# Fitting a minibinder to a DUF1579 protein

The starting design is a 69-residue minibinder whose three helices lie across the strands of its target, a DUF1579 domain-containing protein from Cyanophyceae. All structures and binding outcomes here are computed predictions, untested by experiment.

Target: MAHTFLVQPGKWTLEGNWIERDSMPAEVKGRTLVGWSKDDYWFTMVTKLTFPNSDRDELTMAYKGRIDTDERQFTYVVDDSYLGKVEGEGIIGLDSIIQRYWVIGDKKMRTGFQTVYRRENNTYFLAGGIIAGQNLESTIEAILTRHPDS

Starting design: DDDDEEIALEEMRAMIEQWAEMYDMLADDDDDDRSDAFRRMSDVGSDGIKFFIDYLDNWDDDDDDDDDD

The two are predicted to dock like this:
Amino acid sequence: MAHTFLVQPGKWTLEGNWIERDSMPAEVKGRTLVGWSKDDYWFTMVTKLTFPNSDRDELTMAYKGRIDTDERQFTYVVDDSYLGKVEGEGIIGLDSIIQRYWVIGDKKMRTGFQTVYRRENNTYFLAGGIIAGQNLESTIEAILTRHPDS
Amino acid sequence: DDDDEEIALEEMRAMIEQWAEMYDMLADDDDDDRSDAFRRMSDVGSDGIKFFIDYLDNWDDDDDDDDDD
Repeated sequence: MAHTFLVQPGKWTLEGNWIERDSMPAEVKGRTLVGWSKDDYWFTMVTKLTFPNSDRDELTMAYKGRIDTDERQFTYVVDDSYLGKVEGEGIIGLDSIIQRYWVIGDKKMRTGFQTVYRRENNTYFLAGGIIAGQNLESTIEAILTRHPDS
Repeated sequence: DDDDEEIALEEMRAMIEQWAEMYDMLADDDDDDRSDAFRRMSDVGSDGIKFFIDYLDNWDDDDDDDDDD
């Protein structure tokens, strides 16, 4: 499959939990719009996350990425409202996407990882985390669902 | 069959095509610095990105005369 289910164009929703090392889990909700270039090698995802039962600020992420000619690997940059400028790479499996990223020029040397696994045609499980130095600082677990209108 | 979604995806595609052109120009100058080319791309279409963030807030309902007066 040239593109995984995660990068199919259209509207996606995210519902789950954001869990920091020393805090109670916080409910997170999100929305993502995914688009592709005409030749299907370039993509963007624009995401907003909100925390309805918490005083956390909302987060925005704007991805700019490129898939390689074998359609199995991709690289990207992100304008991330929490982390700043981020660069990452990922590998597209049969039912999963596994990626890692790092914050550009970050004095805290933060990196992260994110896995997404297909559960059903339009539903994915997402799990990821942010690492600062030698510490796992936070994780996210969520369900991604393609919006009914997409 | 959301007209607003189709418009948003068309605008997003146009923005992506501009990124692809910018990347080709930057990569031609310095293959050793592909990460720098991606970083400089982060500013391309910044105003367009704000449009899509706002769209995320407002995509709840697309009228088709089903329930409207």

On helix 1, binder M12, I16 and W19 cover a patch that includes target L33, W42 and T44. Helix 2 rests F38 against target W42 and V77, and its backbone hydrogen-bonds to target K64. Helix 3 lays nonpolar side chains over target L33, V46 and A62, and binder W59 follows in the tail. Salt bridges reach target K11, R31, K48, K85 and E87.

Each round mutates the parent, meaning the best design so far. Mutations always name binder residues, and because they come in groups, their individual effects are uncertain.

## Charged contacts and their nonpolar neighbours

Q: With R13→Q and R39→Y, does the binder become less sticky toward the target?

A: No, it is predicted to be about equally sticky, so the parent stays. Binder R13 only grazes the target, whereas Q13 hydrogen-bonds to the backbone of target W36. Binder Y39 still touches target I104 and replaces a salt bridge to target E87 with a hydrogen bond, suggesting that the charge is dispensable.

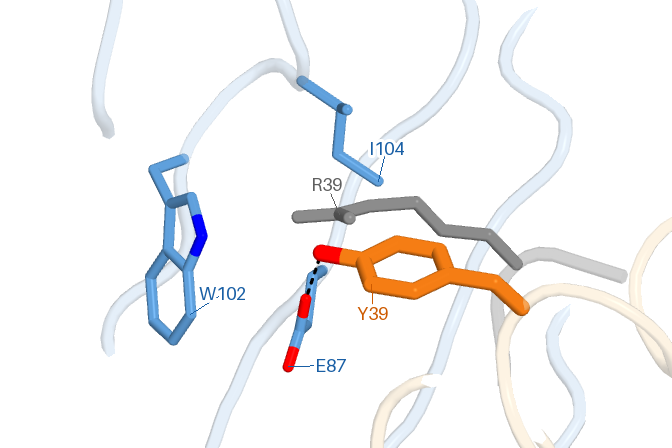
R39→Y beside target E87, W102 and I104, with the old side chain gray, the new one orange and target residues blue. These views use one predicted model apiece and draw its polar contacts as dashes; the discussion ignores those that don't recur across predictions.

Q: Are W59→L and D60→E likely to gain or lose affinity?

A: The variant is predicted to lose affinity, and has no reliable pose. In the parent, W59 spans target K11, W12, R31, T32 and H147, while D60 pairs with target R31. Glutamate keeps the charge, so leucine's smaller surface is the likelier cause.

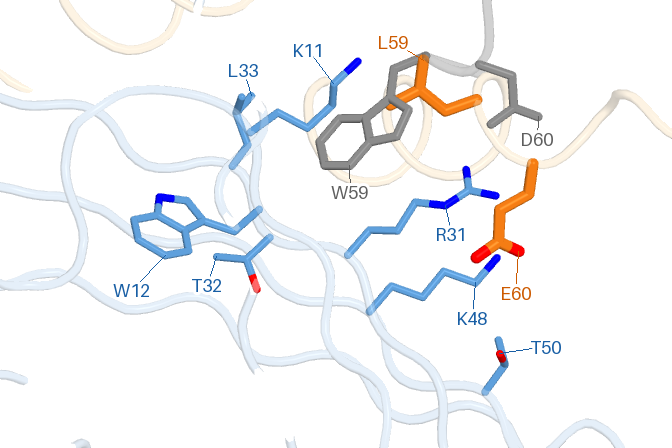
W59→L and D60→E near target K11, W12, R31 and T32.

Q: Does the F38→N, D57→F variant retain, exceed or fall short of the parent's binding?

A: Its predicted binding falls short, and its placement is uncertain. It gives up both an aromatic ring against target W42 and V77 and an acid paired with target K48. Either loss could matter.

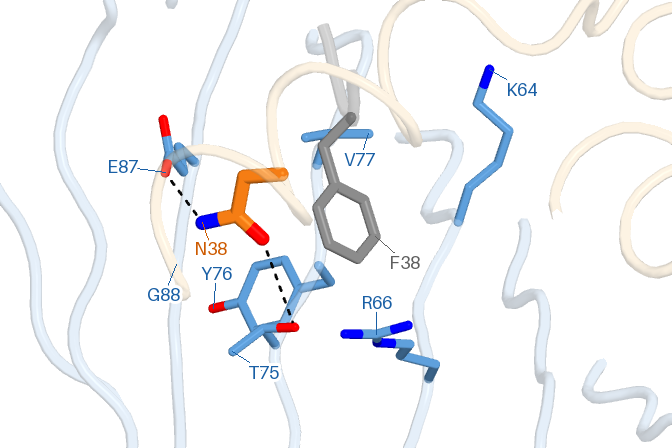
F38→N near target K64, Y76 and V77.

Q: Do E5→K and I49→L make the binder less sticky?

A: Yes, it is modelled as less sticky, with no dependable pose. Binder E5 forms a salt bridge with target K11, which lysine would probably repel. Leucine also changes the shape that binder I49 presents to target V46 and A62.

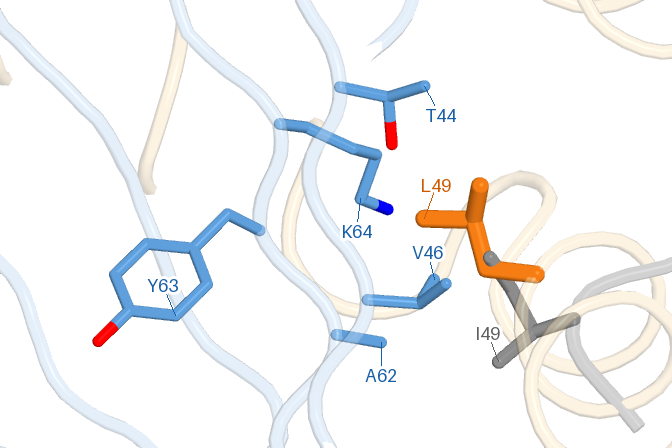
I49→L near target T44, V46 and A62.

## The helices across the strands

Q: Should S42→L with L56→V raise or lower affinity?

A: Predicted affinity rises, and this becomes the parent. Binder S42 offers only a backbone hydrogen bond to target K64, whereas L42 reaches target V77, V78, D79 and K85. Binder V56 touches less than leucine did, but keeps target L33 and its backbone bond to target R31. The added packing on helix 2 plausibly outweighs that loss.

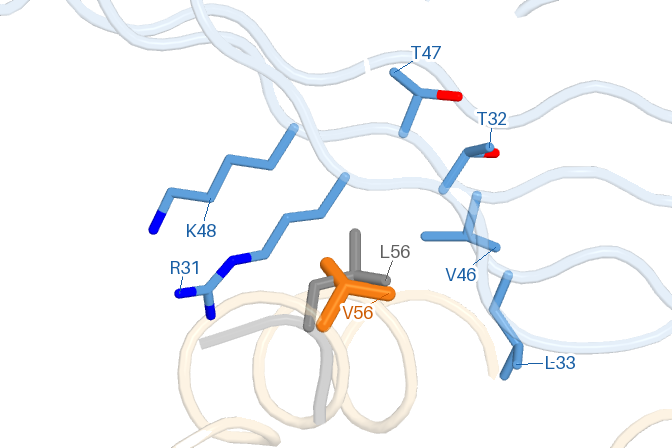
L56→V near target R31, L33, V46 and K48.

Q: How does binding with S35→Y and W59→Q compare with the parent's?

A: It falls far short in the prediction, which settles on no trustworthy pose. Binder S35 hardly reaches target E87, while W59 lies against target K11, R31 and T32. A second setback on replacing tryptophan suggests its broad ring matters, though the bulky tyrosine may contribute.

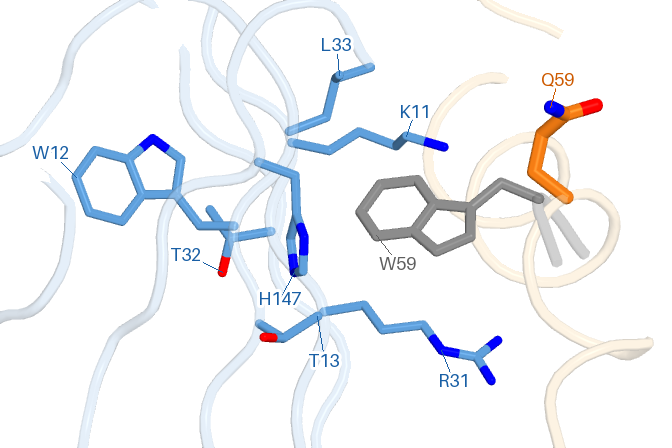
W59→Q near target K11, R31 and T32.

Q: Is the binder less sticky with L9→F and V56→T?

A: Yes, it is predicted to be far less sticky, and cannot be placed reliably. Binder L9 and V56 both touch target L33. Phenylalanine may crowd that patch, and threonine would bring a hydroxyl to a nonpolar contact.

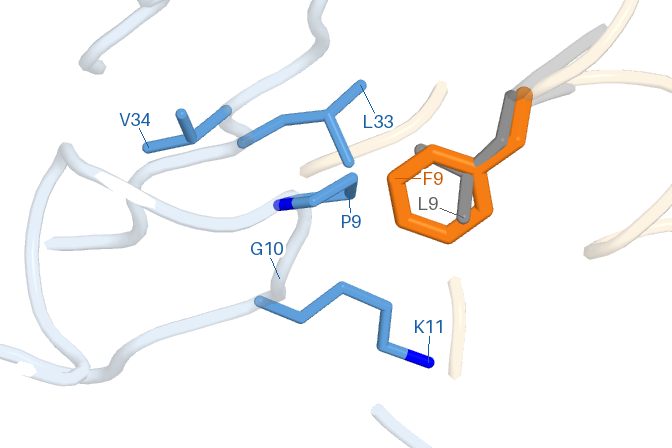
L9→F near target G10, K11 and L33.

Q: Is affinity likely to rise or fall with D43→R and Y55→L?

A: It is expected to fall sharply, and the pose is unresolved. Binder D43 sits at the fringe of target K85, where arginine would bring a like charge. Binder Y55 covers target K11 and L33, which leucine may be too small to span.

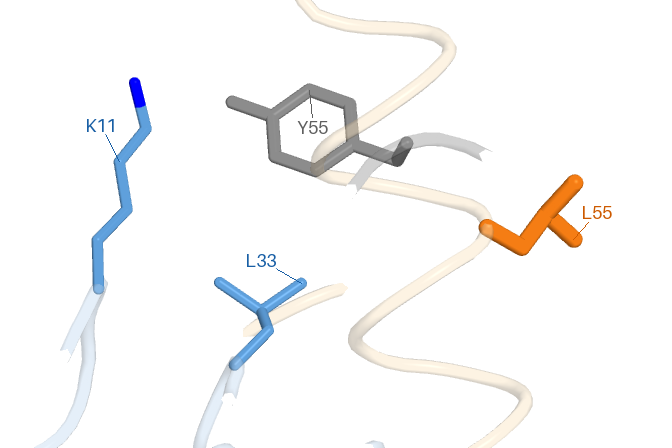
Y55→L near target K11 and L33, with the variant laid onto the parent's pose.

## The binder's ends and the surface around target W42

Q: Do E17→D and D65→Q preserve the parent's binding?

A: Yes, predicted binding is about the same, and the parent stays. Like the longer glutamate, binder D17 touches target S37 and K38 and hydrogen-bonds to the latter's backbone. Binder position 65 makes no lasting contact either way.

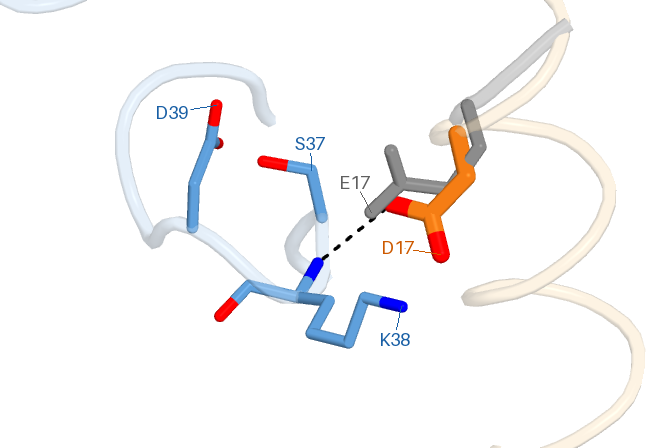
E17→D beside target S37, K38 and D39.

Q: Does stickiness drop with A20→Q and F38→T?

A: Yes, computed stickiness drops steeply, leaving no credible pose. Binder A20 and F38 both meet target W42, and F38 also covers target G65, T75, Y76 and V77. Like asparagine earlier, threonine is probably too small and polar for this patch, though glutamine's share is unknown.

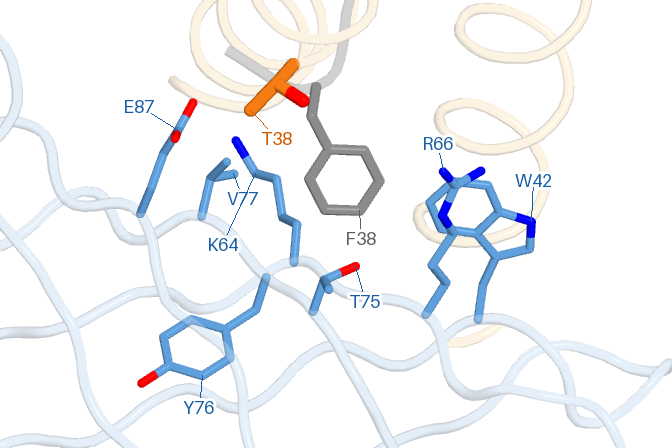
F38→T near target W42, T75, Y76 and V77.

Q: Would D1→S and S35→R gain or lose affinity?

A: The variant gains predicted affinity and becomes the parent. Binder position 1 has no stable contact before or after. Neither does R35, which replaces a serine that just brushed target E87. The contacts do not explain this gain.

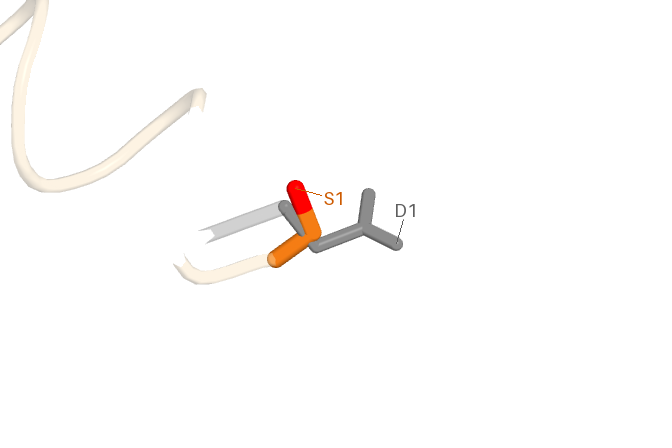
D1→S, with no target residue close enough to be drawn.

Q: With F38→M and R39→L, does binding match, exceed or trail the parent's?

A: Modelled binding exceeds it, and both mutations carry forward. Binder M38 keeps target W42 and V77 and adds target R66, while L39 rests on target E87 without the former salt bridge. Elsewhere, binder R13 gains a hydrogen bond to the backbone of target W36. A flexible nonpolar chain apparently serves in place of the ring.

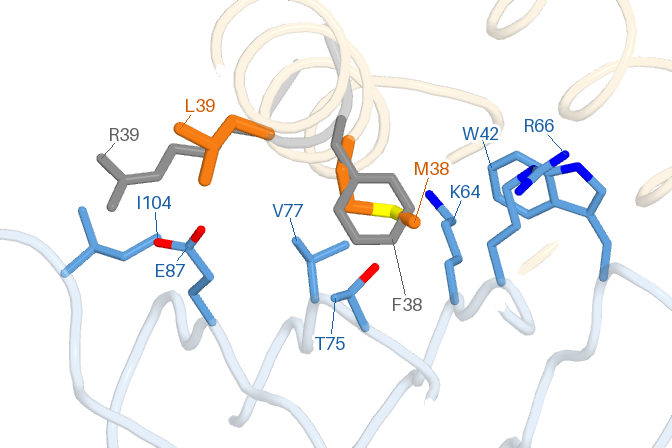
F38→M and R39→L near target W42, R66, V77 and E87.

Q: Do R13→L and D60→N leave the binder less sticky?

A: Yes, much less sticky by prediction. Binder L13 touches target S37 and K38 but cannot make arginine's hydrogen bond to target W36. Binder N60 loses aspartate's charge and its faint contact with target H147. These modest changes do not clearly explain so large a drop.

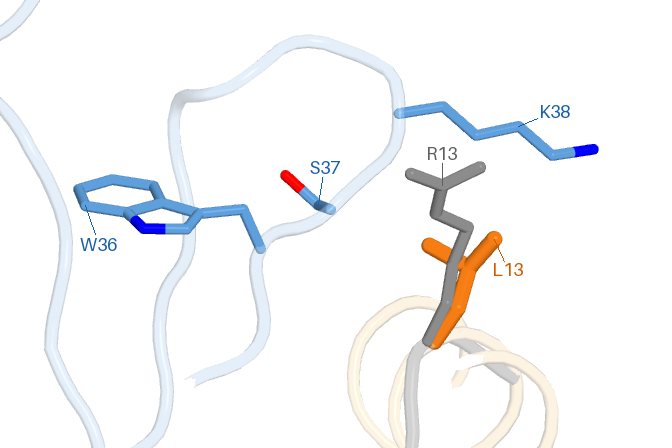
R13→L beside target W36, S37 and K38.

## Target L33, V46 and their surroundings

Q: Which way is affinity likely to move with L39→A and I49→M?

A: Predicted affinity falls. Binder A39 loses leucine's contact with target E87 and only skims target V77. Binder M49 keeps target A62 but trades target K64 for V46, while binder I53 and V56 lose target T60 and L33, respectively. Helix 3 may be seated less well.

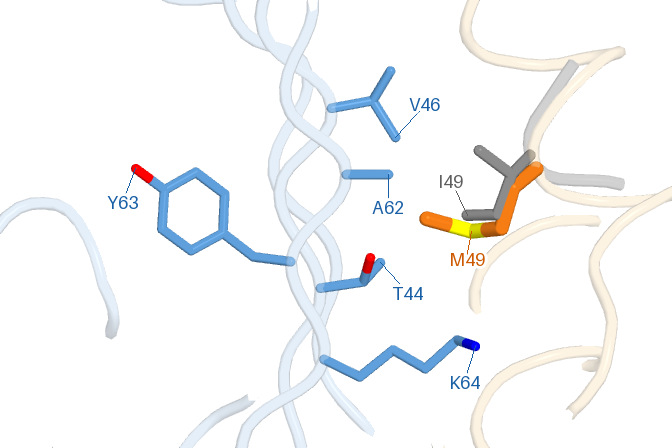
I49→M near target V46, A62 and K64.

Q: Does the D43→A, F52→E variant retain the parent's binding?

A: No, its computed binding falls far short, and the pose shifts. Binder F52 covers target L33 and V46, whereas E52 keeps only the latter. Placing a charge on this nonpolar surface probably costs more than binder A43 recovers through a new backbone hydrogen bond to target K85.

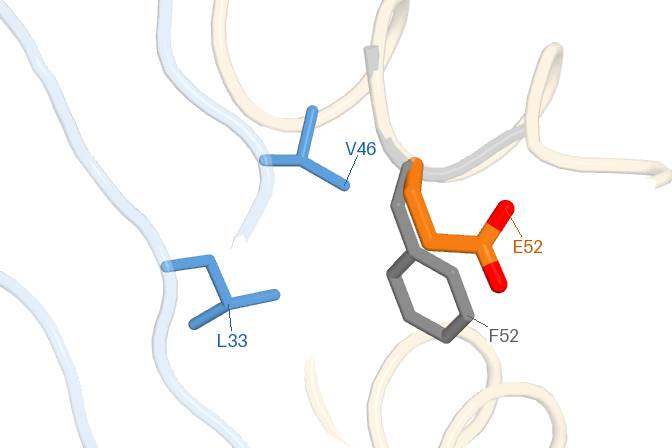
F52→E beside target L33 and V46.

Q: With E5→Y, W19→M and D63→E, does the binder become less sticky?

A: No, it is predicted to be stickier, and becomes the parent. Binder Y5 extends the contact with target K11 to G10 and S150. Binder M19 keeps target K64 and trades target T44 for W42, while position 63 stays uninvolved. Binder M15 now reaches target T44, and M12 adds target V34 and V46. Helix 1 may fit more closely, even though R13 loses its hydrogen bond.

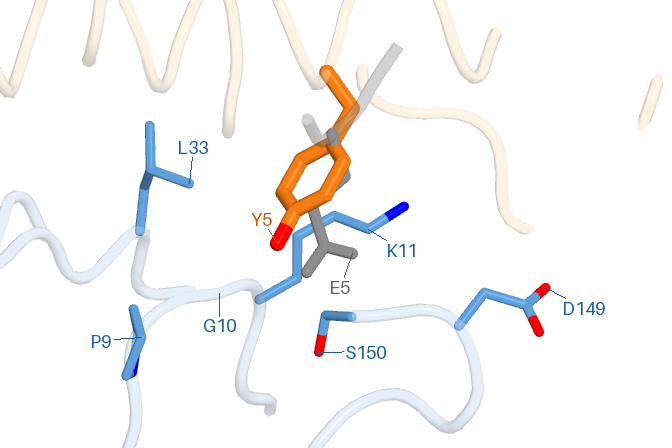
E5→Y near target G10, K11 and S150.

Q: Are M12→A and I53→L likely to strengthen or weaken affinity?

A: They are expected to weaken it greatly. Binder M12 spans target L33, V34, G35, T44 and V46, while alanine scarcely reaches T44. Binder L53 keeps target T60 and adds V46, so the space vacated by methionine is the likelier problem.

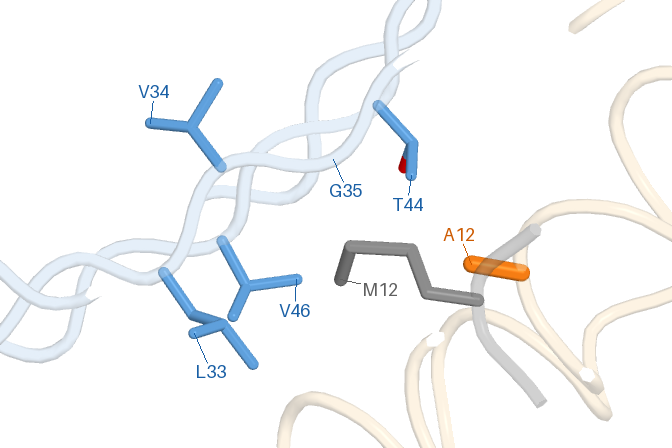
M12→A near target L33, V34, G35, T44 and V46.

Q: Where do A20→E and D57→A leave binding relative to the parent?

A: Predicted binding is roughly retained, and the parent stays. Binder E20 still touches target W42, despite the like charge of nearby target D39. Binder A57 loses the salt bridge to target K48 but keeps touching it, and retains its backbone bond to target R31. That salt bridge appears optional.

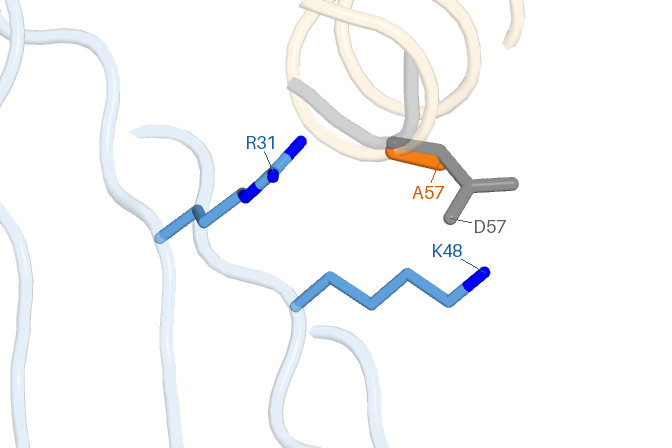
D57→A beside target R31 and K48.

Q: Is there less stickiness with L9→M and Y55→R?

A: Yes, modelled stickiness declines. Binder M9 meets target L33 more fully than leucine did, but R55 loses tyrosine's contact with target K11 and only grazes L33. Binder Y5 also loses target G10 and S150. As with Y55→L, the missing ring is a plausible cause.

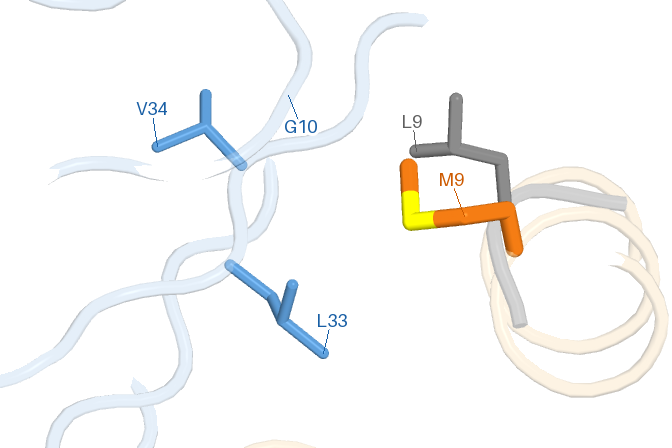
L9→M near target G10, L33 and V34.

## The whole interface

The best design comes from the round with E5→Y, W19→M and D63→E, and also carries D1→S, S35→R, F38→M, R39→L, S42→L and L56→V. Its predicted binding is far better than the starting design's, and its interface is modelled with confidence.

Final design: SDDDYEIALEEMRAMIEQMAEMYDMLADDDDDDRRDAMLRMLDVGSDGIKFFIDYVDNWDDDEDDDDDD

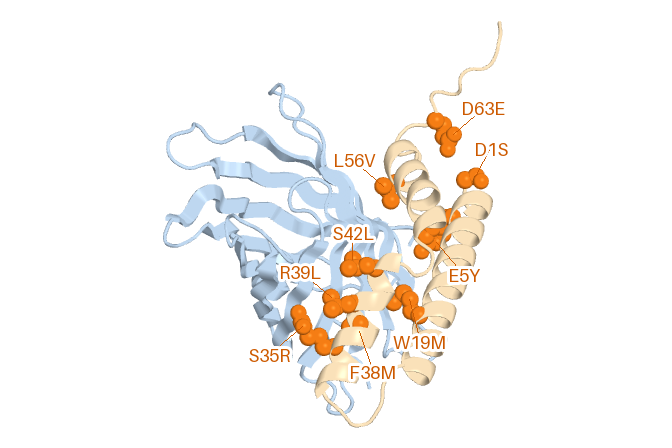
The final complex, with the target pale blue, the binder pale orange and side chains that differ from the start as orange spheres.

The predictions favor broad nonpolar coverage of the target's strands, though no mutation is tested alone. On helix 1, that means a long side chain such as M12 over target L33, T44 and V46, with I16 and M19 against target W42 and Y5 beside target K11. On helix 2, they favor methionine or phenylalanine at 38 against target W42, leucine at 42 against target V77, and backbone hydrogen bonds to target K64. Further along, they favor keeping binder I49 on target A62, F52 on target V46, and the rings of Y55 and W59 around target K11. Salt bridges from binder positions 39 and 57 seem replaceable.

The predictions argue against shrinking binder M12, replacing the rings at 55 or 59, and putting polar or charged side chains at 38, 52 or possibly 56.